The surface that this nanobody covers on its target, a DUF3828 domain-containing protein from Enterobacteriaceae, has two neighboring parts. One is a helical stretch with exposed isoleucines flanked by lysines. The other is a short strand set between loops rich in aspartate.

Target sequence: MKSNLILAILLLPTLASAAQKFPPEVSAALQFNKWYISQIIIGKEPLKNYEALRPYVTRETISKLKAMDKLDPDEYDVPDVDMFIKAQGYEDDWGIVSARALDYDAACMQVYISFGKKRDHTVIDCMVKEDGVWKVESVASMNISDNLMME

Starting nanobody sequence: EVQLVESGGGVVQPGGSLRLSCAASGFTISDHLMYWYRQAAGIERELIAAILIDGFPAYVDSVKGRFTISRDNSENTMYLQMNSLRAEDTGLYYCARQTSGIRLYKPDLGLLSWGQGTLVTVSS

This is the structural model for those sequences.
């Protein structure tokens, strides 16, 4: 009558782990992307709000964004793909942000972040520690199209 | 079949409060990105608040800290609690639903479904 445990109780902090399973680098990536998409949805341009990016994005990346913003743009008025979400637009449900996977290499912790209920738009955030805080260094897209064979 | 009906507008003194409602029918409000817009006389409609599908709120700077967007999924209704009202908050308030993807940094207002509006007057 006392075969207890394995089933109900210590199912392990699996429920607790589900609530608490995100390591700091994953939590930071989620918080950034949630904030970022919410700014876009309310009509702001967070890509160019360097002060607001500072808690989430490394100083080096912000410095590069500033340098890019000072370059003479193309003659086109249409914005390019946003470099953090890797898209020109968004769907209604992209405010639903989820972490899919965590991997790593010698440079960073790679956090796979999906937008939307269907998770069919995914970016890879390269997370690094800056002064003890996990921040985004770079972002890659999982939605790849051929663009190196044009000549 | 999609309908949005705003209510709760009225006349209020500066510093006062109002609570607006947006009753939705023909769709489930929690499945969509929902907005509040307002329009002062002679000006284009301006976005003031959004509630994301997961319930996360977003505000423009001019109302942040004074207005609270929320929804009650069981009533299929969105709300805007407006506190510390100012004369510049006077206008026609609309709720809206986004039904398709929007280009970044340049929303296409023609792709929104709109209510008829409810008038808020802040008179000193």
């Amino acid at each position: 009558m006392k075969s207890n445990l394995i089933l109900a109780i210590l199912l392990l902090p699996t429920l607790a782990s589900a609530a608490q399973k995100f390591p700091p680098e994953v939590s930071a990536a989620l918080q950034f992307n949630k904030w970022y998409i919410s700014q876009i949805i309310i009509g702001k341009e967070p890509l160019k709000n360097y002060e607001a990016l500072r808690p989430y994005v490394t100083r080096e990346t912000i410095s590069k964004l500033k340098a890019m913003d000072k370059l003479d743009p193309d003659e086109y008025d249409v914005p390019d793909v946003d470099m953090f979400i890797k898209a020109q637009g968004y769907e209604d449900d992209w405010g639903i942000v989820s972490a899919r996977a965590l991997d790593y290499d010698a440079a960073c912790m790679q956090v796979y972040i999906s937008f939307g209920k269907k998770r069919d738009h995914t970016v890879i955030d390269c997370m690094v520690k800056e002064d003890g805080v996990w921040k985004v260094e770079s972002v890659a897209s999982m939605n790849i199209s051929d663009n190196l064979m044009m000549e | 079949e999609v309908q949005l009906v705003e209510s709760g507008g009225g006349v209020v003194q500066p510093g006062g409060s109002l609570r607006l409602s947006c009753a939705a029918s023909g769709f489930t409000i929690s499945d969509h990105l929902m907005y509040w817009y307002r329009q002062a006389a002679g000006i284009e409609r301006e976005l003031i608040a959004a509630i994301l599908i997961d319930g996360f709120p977003a505000y423009v700077d001019s109302v942040k800290g004074r207005f609270t967007i929320s929804r009650d999924n069981s009533e299929n209704t969105m709300y805007l609690q407006m506190n510390s009202l100012r004369a510049e908050d006077t206008g026609l308030y609309y709720c809206a639903r986004q039904t398709s993807g929007i280009r970044l940094y340049k929303p296409d207002l023609g792709l929104l479904s709109w209510g008829q509006g409810t008038l808020v007057t802040v008179s000193s």

All structures and binding effects described here are predicted by computation, and none has been measured. Residues are numbered sequentially along each chain, without an antibody numbering scheme.

In the starting model, the binder's CDR1, CDR2 and nearby framework gather around target I41 and I42 on the helix, while CDR3 runs alongside the target strand from G89 to E91. This nanobody is the first working design. Each candidate is made from the working design and compared with it.

The first candidate, I53T in CDR2, ranks worse. Binder I53 rests against target loop residues D92, D93 and I96. Threonine is smaller and more polar, so it may cover this patch less well, but the variant cannot be placed reliably on the target and its contacts are unknown.

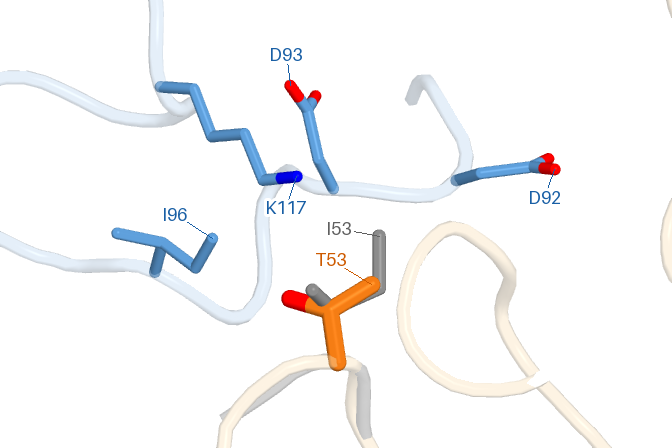
I53T is laid onto the earlier design's pose near target D92, D93, I96 and K117, with the old side chain gray, the new one orange and target residues blue. Here and below, any dashes link polar atoms that lie close in one sampled model; the text counts only contacts that most of the models share.

With L104S in CDR3, the ranking is about the same. The leucine lies against target I40, D82, I85 and Q88 through Y90, with a backbone hydrogen bond to Q88, whereas serine only grazes Q88 through Y90. Binder R103 gains packing and a backbone bond with target Y90, which may compensate, although some other contacts lapse. The working design keeps leucine.

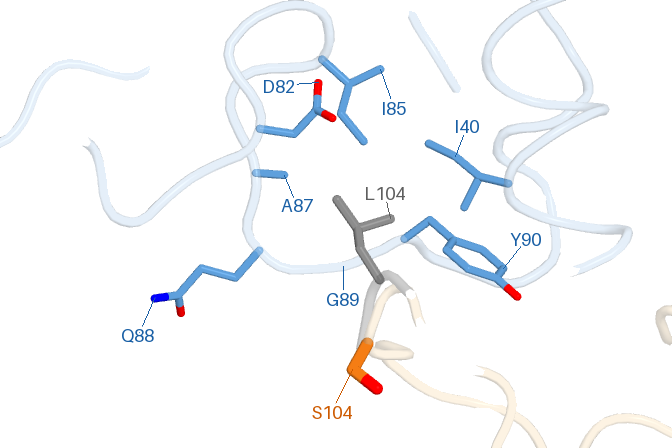
L104S is shown among target I40, D82, I85 and A87 through Y90.

Y59W in CDR2 leaves predicted binding essentially unchanged and is not kept. Tyrosine only brushes target I42 and K44, and tryptophan only brushes I42, so the larger ring appears to find little extra surface to cover.

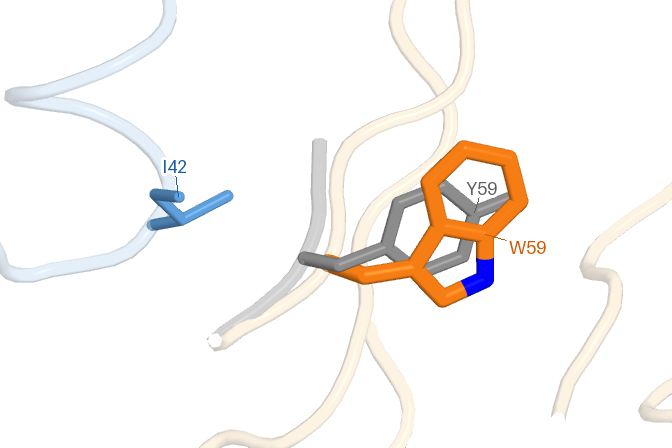
Y59W is shown beside target I42.

I102Q in CDR3 is predicted to bind far more tightly and becomes the working design. Both residues lie against target Y90 and share a backbone hydrogen bond with it. Elsewhere contacts are only lost, including the bond from binder G101 to target E91, so the contacts do not explain the gain. One possibility is that a polar amide suits this spot near the acidic loop better than a hydrophobic branch does.

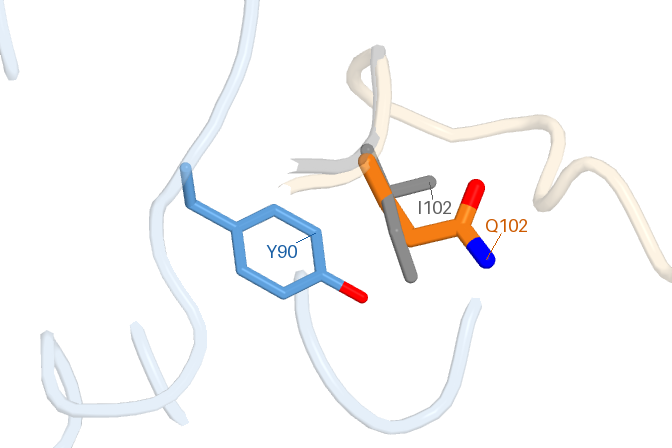
I102Q is shown beside target Y90.

The modelled interface deteriorates sharply with D54L in CDR2. Aspartate forms a salt bridge with target K34, which leucine gives up for a nonpolar contact with target I96. Binder F56 also leaves target K34 and S38, and binder L104 loses its backbone bond to target Q88. The charge pair probably helps hold CDR2 against the helix, and D54 stays.

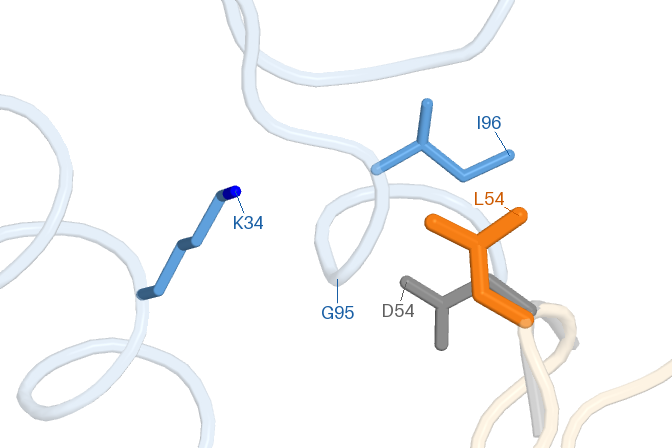
D54L is shown with target K34, G95 and I96.

The candidate I53R scores below the working design. Arginine keeps the contact with target D93 but loses I96, and binder Y35 loses a hydrogen bond to the backbone of target I41. A positive charge might seem suited to an acidic loop, yet here it lands near target K117, where repulsion may offset any attraction.

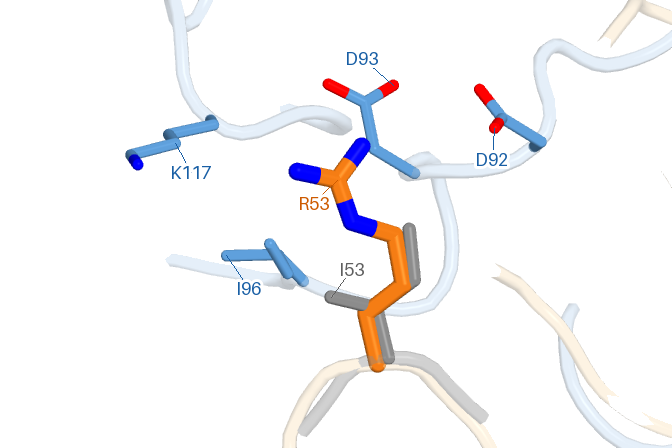
I53R is shown with target D92, D93, I96 and K117.

Y59F ranks about level with the working design, which retains tyrosine. With or without its hydroxyl, the ring makes only glancing contact with target I42 and K44, suggesting that the hydroxyl contributes little.

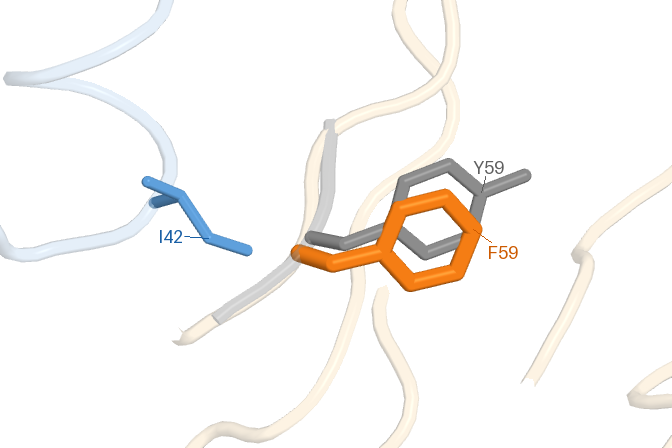
Y59F is shown beside target I42.

L52F in CDR2 is expected to reduce affinity and is set aside. Leucine sits against target I41 and G95, and phenylalanine keeps both while reaching S38. However, binder F56 loses its own contact with S38, and binder Y35 its bond to the I41 backbone. The rigid ring may gain surface by crowding its neighbors.

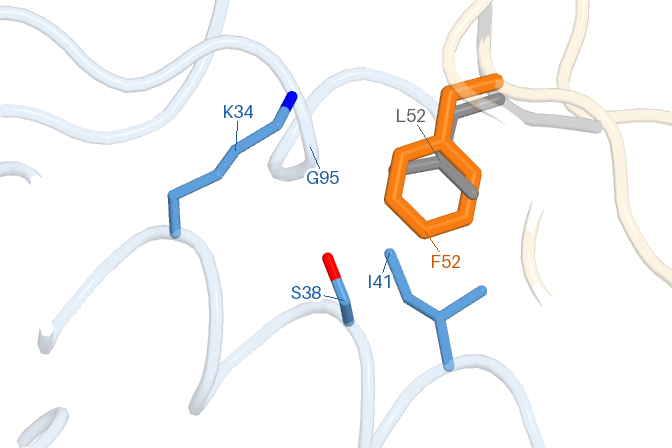
L52F is shown with target K34, S38, I41 and G95.

The paired CDR2 swaps F56L+Y59H rank worse. Binder F56 spans target K34 and S38, while leucine reaches only K34. Histidine at 59 still skims target I42 but no longer K44. Since earlier swaps at 59 are neutral, reduced helix coverage at 56 is the likelier cause, though the pair does not isolate it.

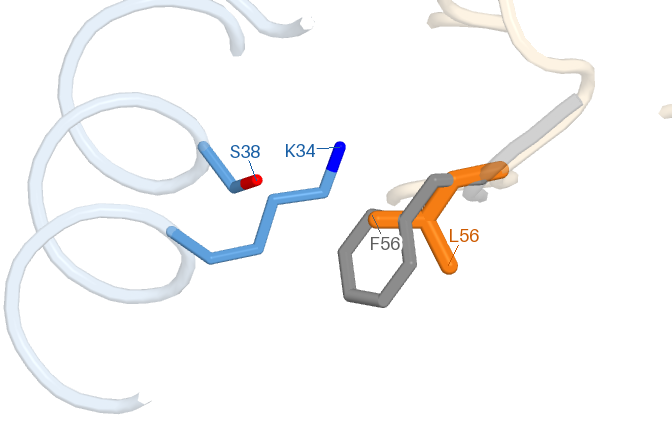
F56L is shown with target K34 and S38.

With S100G in CDR3, the modelled interface improves, and the swap joins I102Q in the working design. Serine has no persistent target contact, and glycine only lightly meets target E91 and D92. Next door, binder G101 regains its backbone hydrogen bond to E91, although binder Y35 loses its bond to target I41 and binder Y105 its contact with target I40. Glycine's flexibility may let the loop settle against the end of the strand.

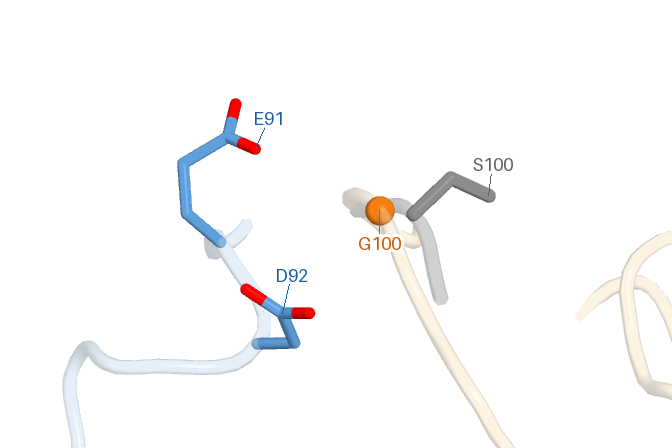
S100G is shown with target E91 and D92.

Q102Y is predicted to bind much more weakly, so glutamine stays. Tyrosine preserves both the packing and the backbone bond with target Y90, but hydrogen bonds disappear between binder Y35 and Y90 and between binder G101 and target E91. The bulky ring may disturb this network. Taken with the isoleucine result, it suggests that position 102 prefers a slender, polar side chain.

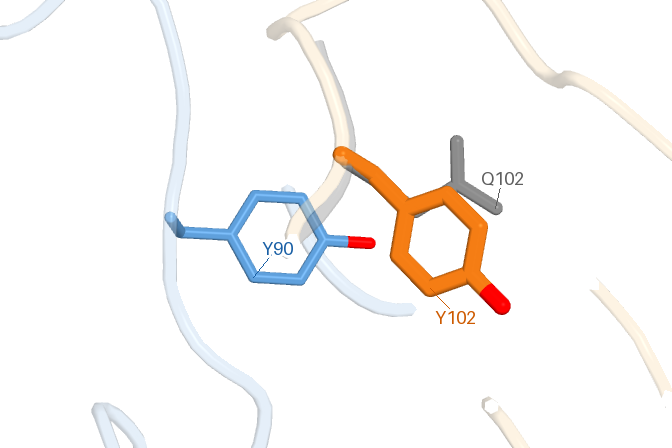
Q102Y is shown beside target Y90.

I53F+T99Y scores far below the working design. Phenylalanine keeps isoleucine's contacts with target D92 and D93 and adds I96 and K117, while binder position 99 in CDR3 hardly meets D92 before or after. The bond from binder G101 to target E91 is lost. Either ring could strain the fit, and the wider contact at 53 does not rescue the pair.

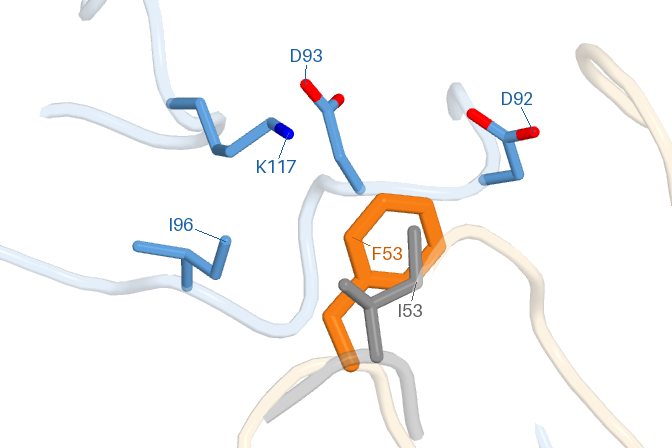
I53F is shown with target D92, D93, I96 and K117.

For L52S+I53V, the expected result is a large drop in affinity. Serine retains only a trace of leucine's contact with target I41 and none with G95, and valine touches target D93 and I96 in place of D92 and D93. Binder F56 leaves target S38, though several contacts form elsewhere. Lost hydrophobic cover over I41 is a plausible cause, but both side chains shrink at once.

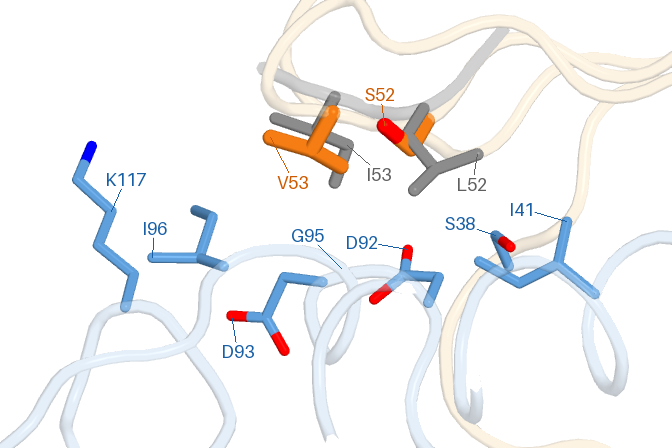
L52S+I53V is shown with target S38, I41, D92, D93, G95, I96 and K117.

The candidate L52F+F56S ranks far worse. Phenylalanine at 52 meets target S38 and I41 but gives up G95, and serine at 56 finds no stable partner where the old ring covered target K34 and S38. Binder Y35 also loses its hydrogen bond to target Y90. A ring at 52 apparently cannot stand in for the one removed at 56.

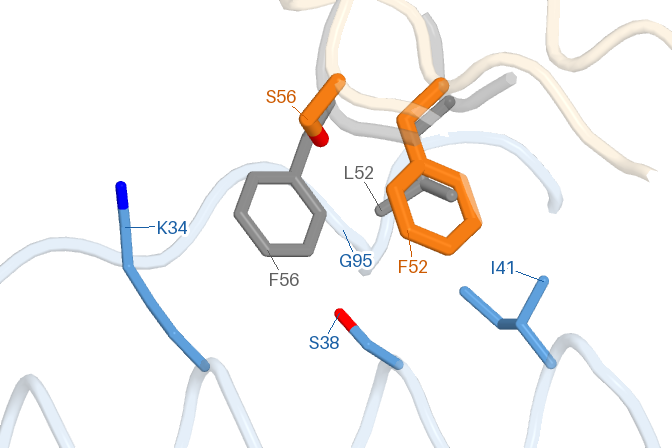
L52F+F56S is shown with target K34, S38, I41 and G95.

Y35L+Y59Q makes little difference to the ranking and is not carried forward. Leucine at 35 in CDR1 loses the hydrogen bond to target Y90 and has no lasting contact, while glutamine at 59 stays at the fringe of target I42 and K44. Binder V60 gains contact with I42 as binder Y105 loses its bond to target D82. The Y35 bond seems dispensable, at least in this combination.

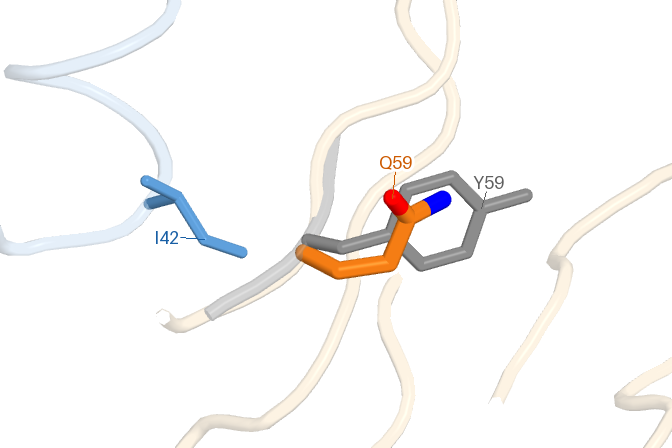
Y59Q is shown beside target I42.

F56S+G101R scores about the same as the working design and does not replace it. Serine gives up the ring's packing on target K34 and S38, keeping only a faint touch on K34. In CDR3, arginine trades glycine's backbone bond to target E91 for a salt bridge, lies against E91 and G89, and hydrogen bonds to the G89 backbone. Gains at the strand may balance losses at the helix, or both swaps may matter little.

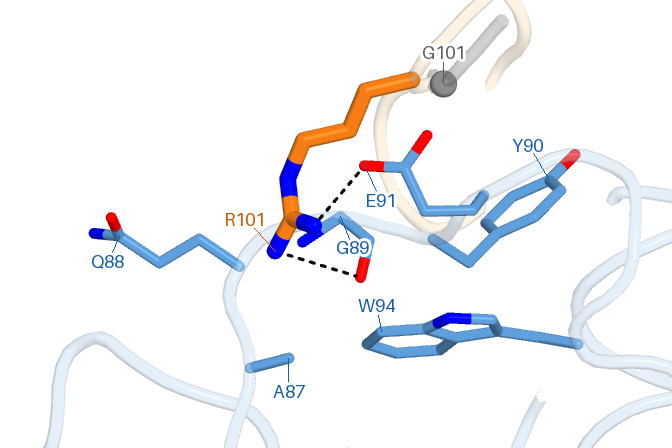
G101R is shown with target A87 through E91 and W94.

L52M+F56S is expected to enhance affinity, and both swaps enter the working design. Methionine lies against target S38 and I41, where leucine met I41 and G95, and serine now hydrogen bonds to target K34. The flexible methionine may take over S38 from the departed ring while leaving serine room to reach the lysine. Because F56S fares very differently beside phenylalanine at 52, the benefit is best assigned to the pair.

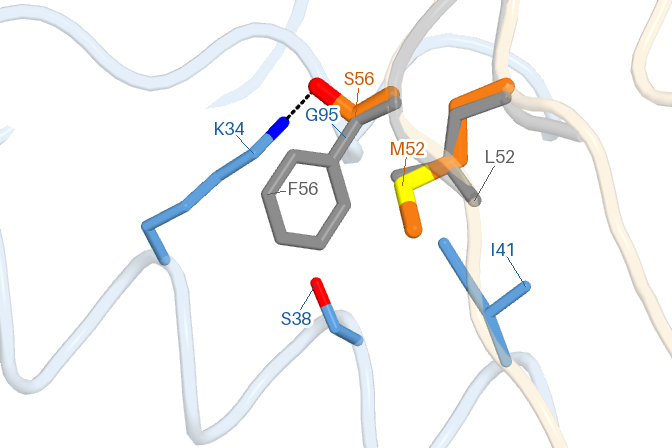
L52M+F56S is shown with target K34, S38, I41 and G95.

With S56Y+L104T, the modelled interface deteriorates greatly. Tyrosine exchanges serine's hydrogen bond to target K34 for packing on K34 and S38. Threonine keeps target I40, Q88 and G89 and adds a bond to the Q88 backbone, but loses leucine's reach to D82 and I85. The earlier tolerance of serine at 104 points tentatively to crowding between binder Y56 and M52, but that result comes from a different background, and either swap could be responsible.

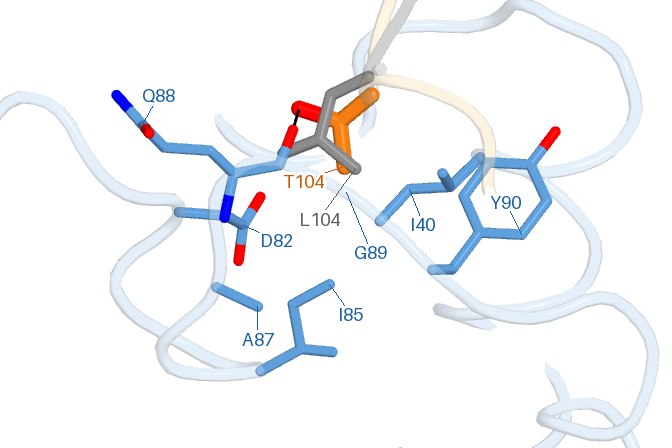
L104T is shown among target I40, D82, I85 and A87 through Y90.

The best design overall carries L52M+F56S+S100G+I102Q. It ranks far better than the starting nanobody, and its interface is modelled with confidence.

Final nanobody sequence: EVQLVESGGGVVQPGGSLRLSCAASGFTISDHLMYWYRQAAGIERELIAAIMIDGSPAYVDSVKGRFTISRDNSENTMYLQMNSLRAEDTGLYYCARQTGGQRLYKPDLGLLSWGQGTLVTVSS

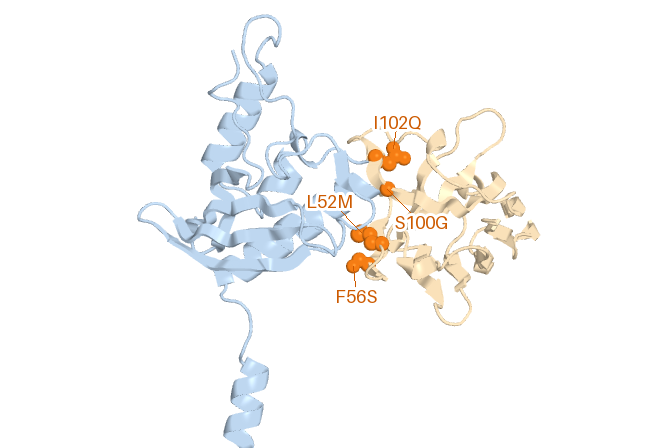
The whole final complex is shown with the target pale blue, the binder pale orange and the side chains that differ from the start as orange spheres.

Along the target helix, the predictions favor nonpolar cover for I41 and I42, supplied by binder L33, Y35, L47, M52 and A58, with polar partners for the flanking lysines. Binder D54 pairs with target K34 and is costly to replace with leucine, while binder D61 pairs with target K44 but is untested. Flexible methionine at binder position 52 together with small, hydrogen-bonding serine at 56 is the preferred combination. At binder position 53, against target D92 and D93, every candidate that replaces isoleucine ranks lower.

Along the target strand, the predictions favor a CDR3 that bonds through its backbone: G100 to target D92, G101 to target E91, Q102 to target Y90 and L104 to target Q88. Glutamine at 102 and glycine at 100 have the clearest support, since each helps as a single swap. Binder position 59 is tolerant, and the leucine side chain at 104 may matter less than its broad contact suggests. The changes to avoid in the binder are an aromatic ring at 52 or 102, a positive charge at 53 near target K117, shrinking 52 and 53 together, and removing the acidic partner of target K34.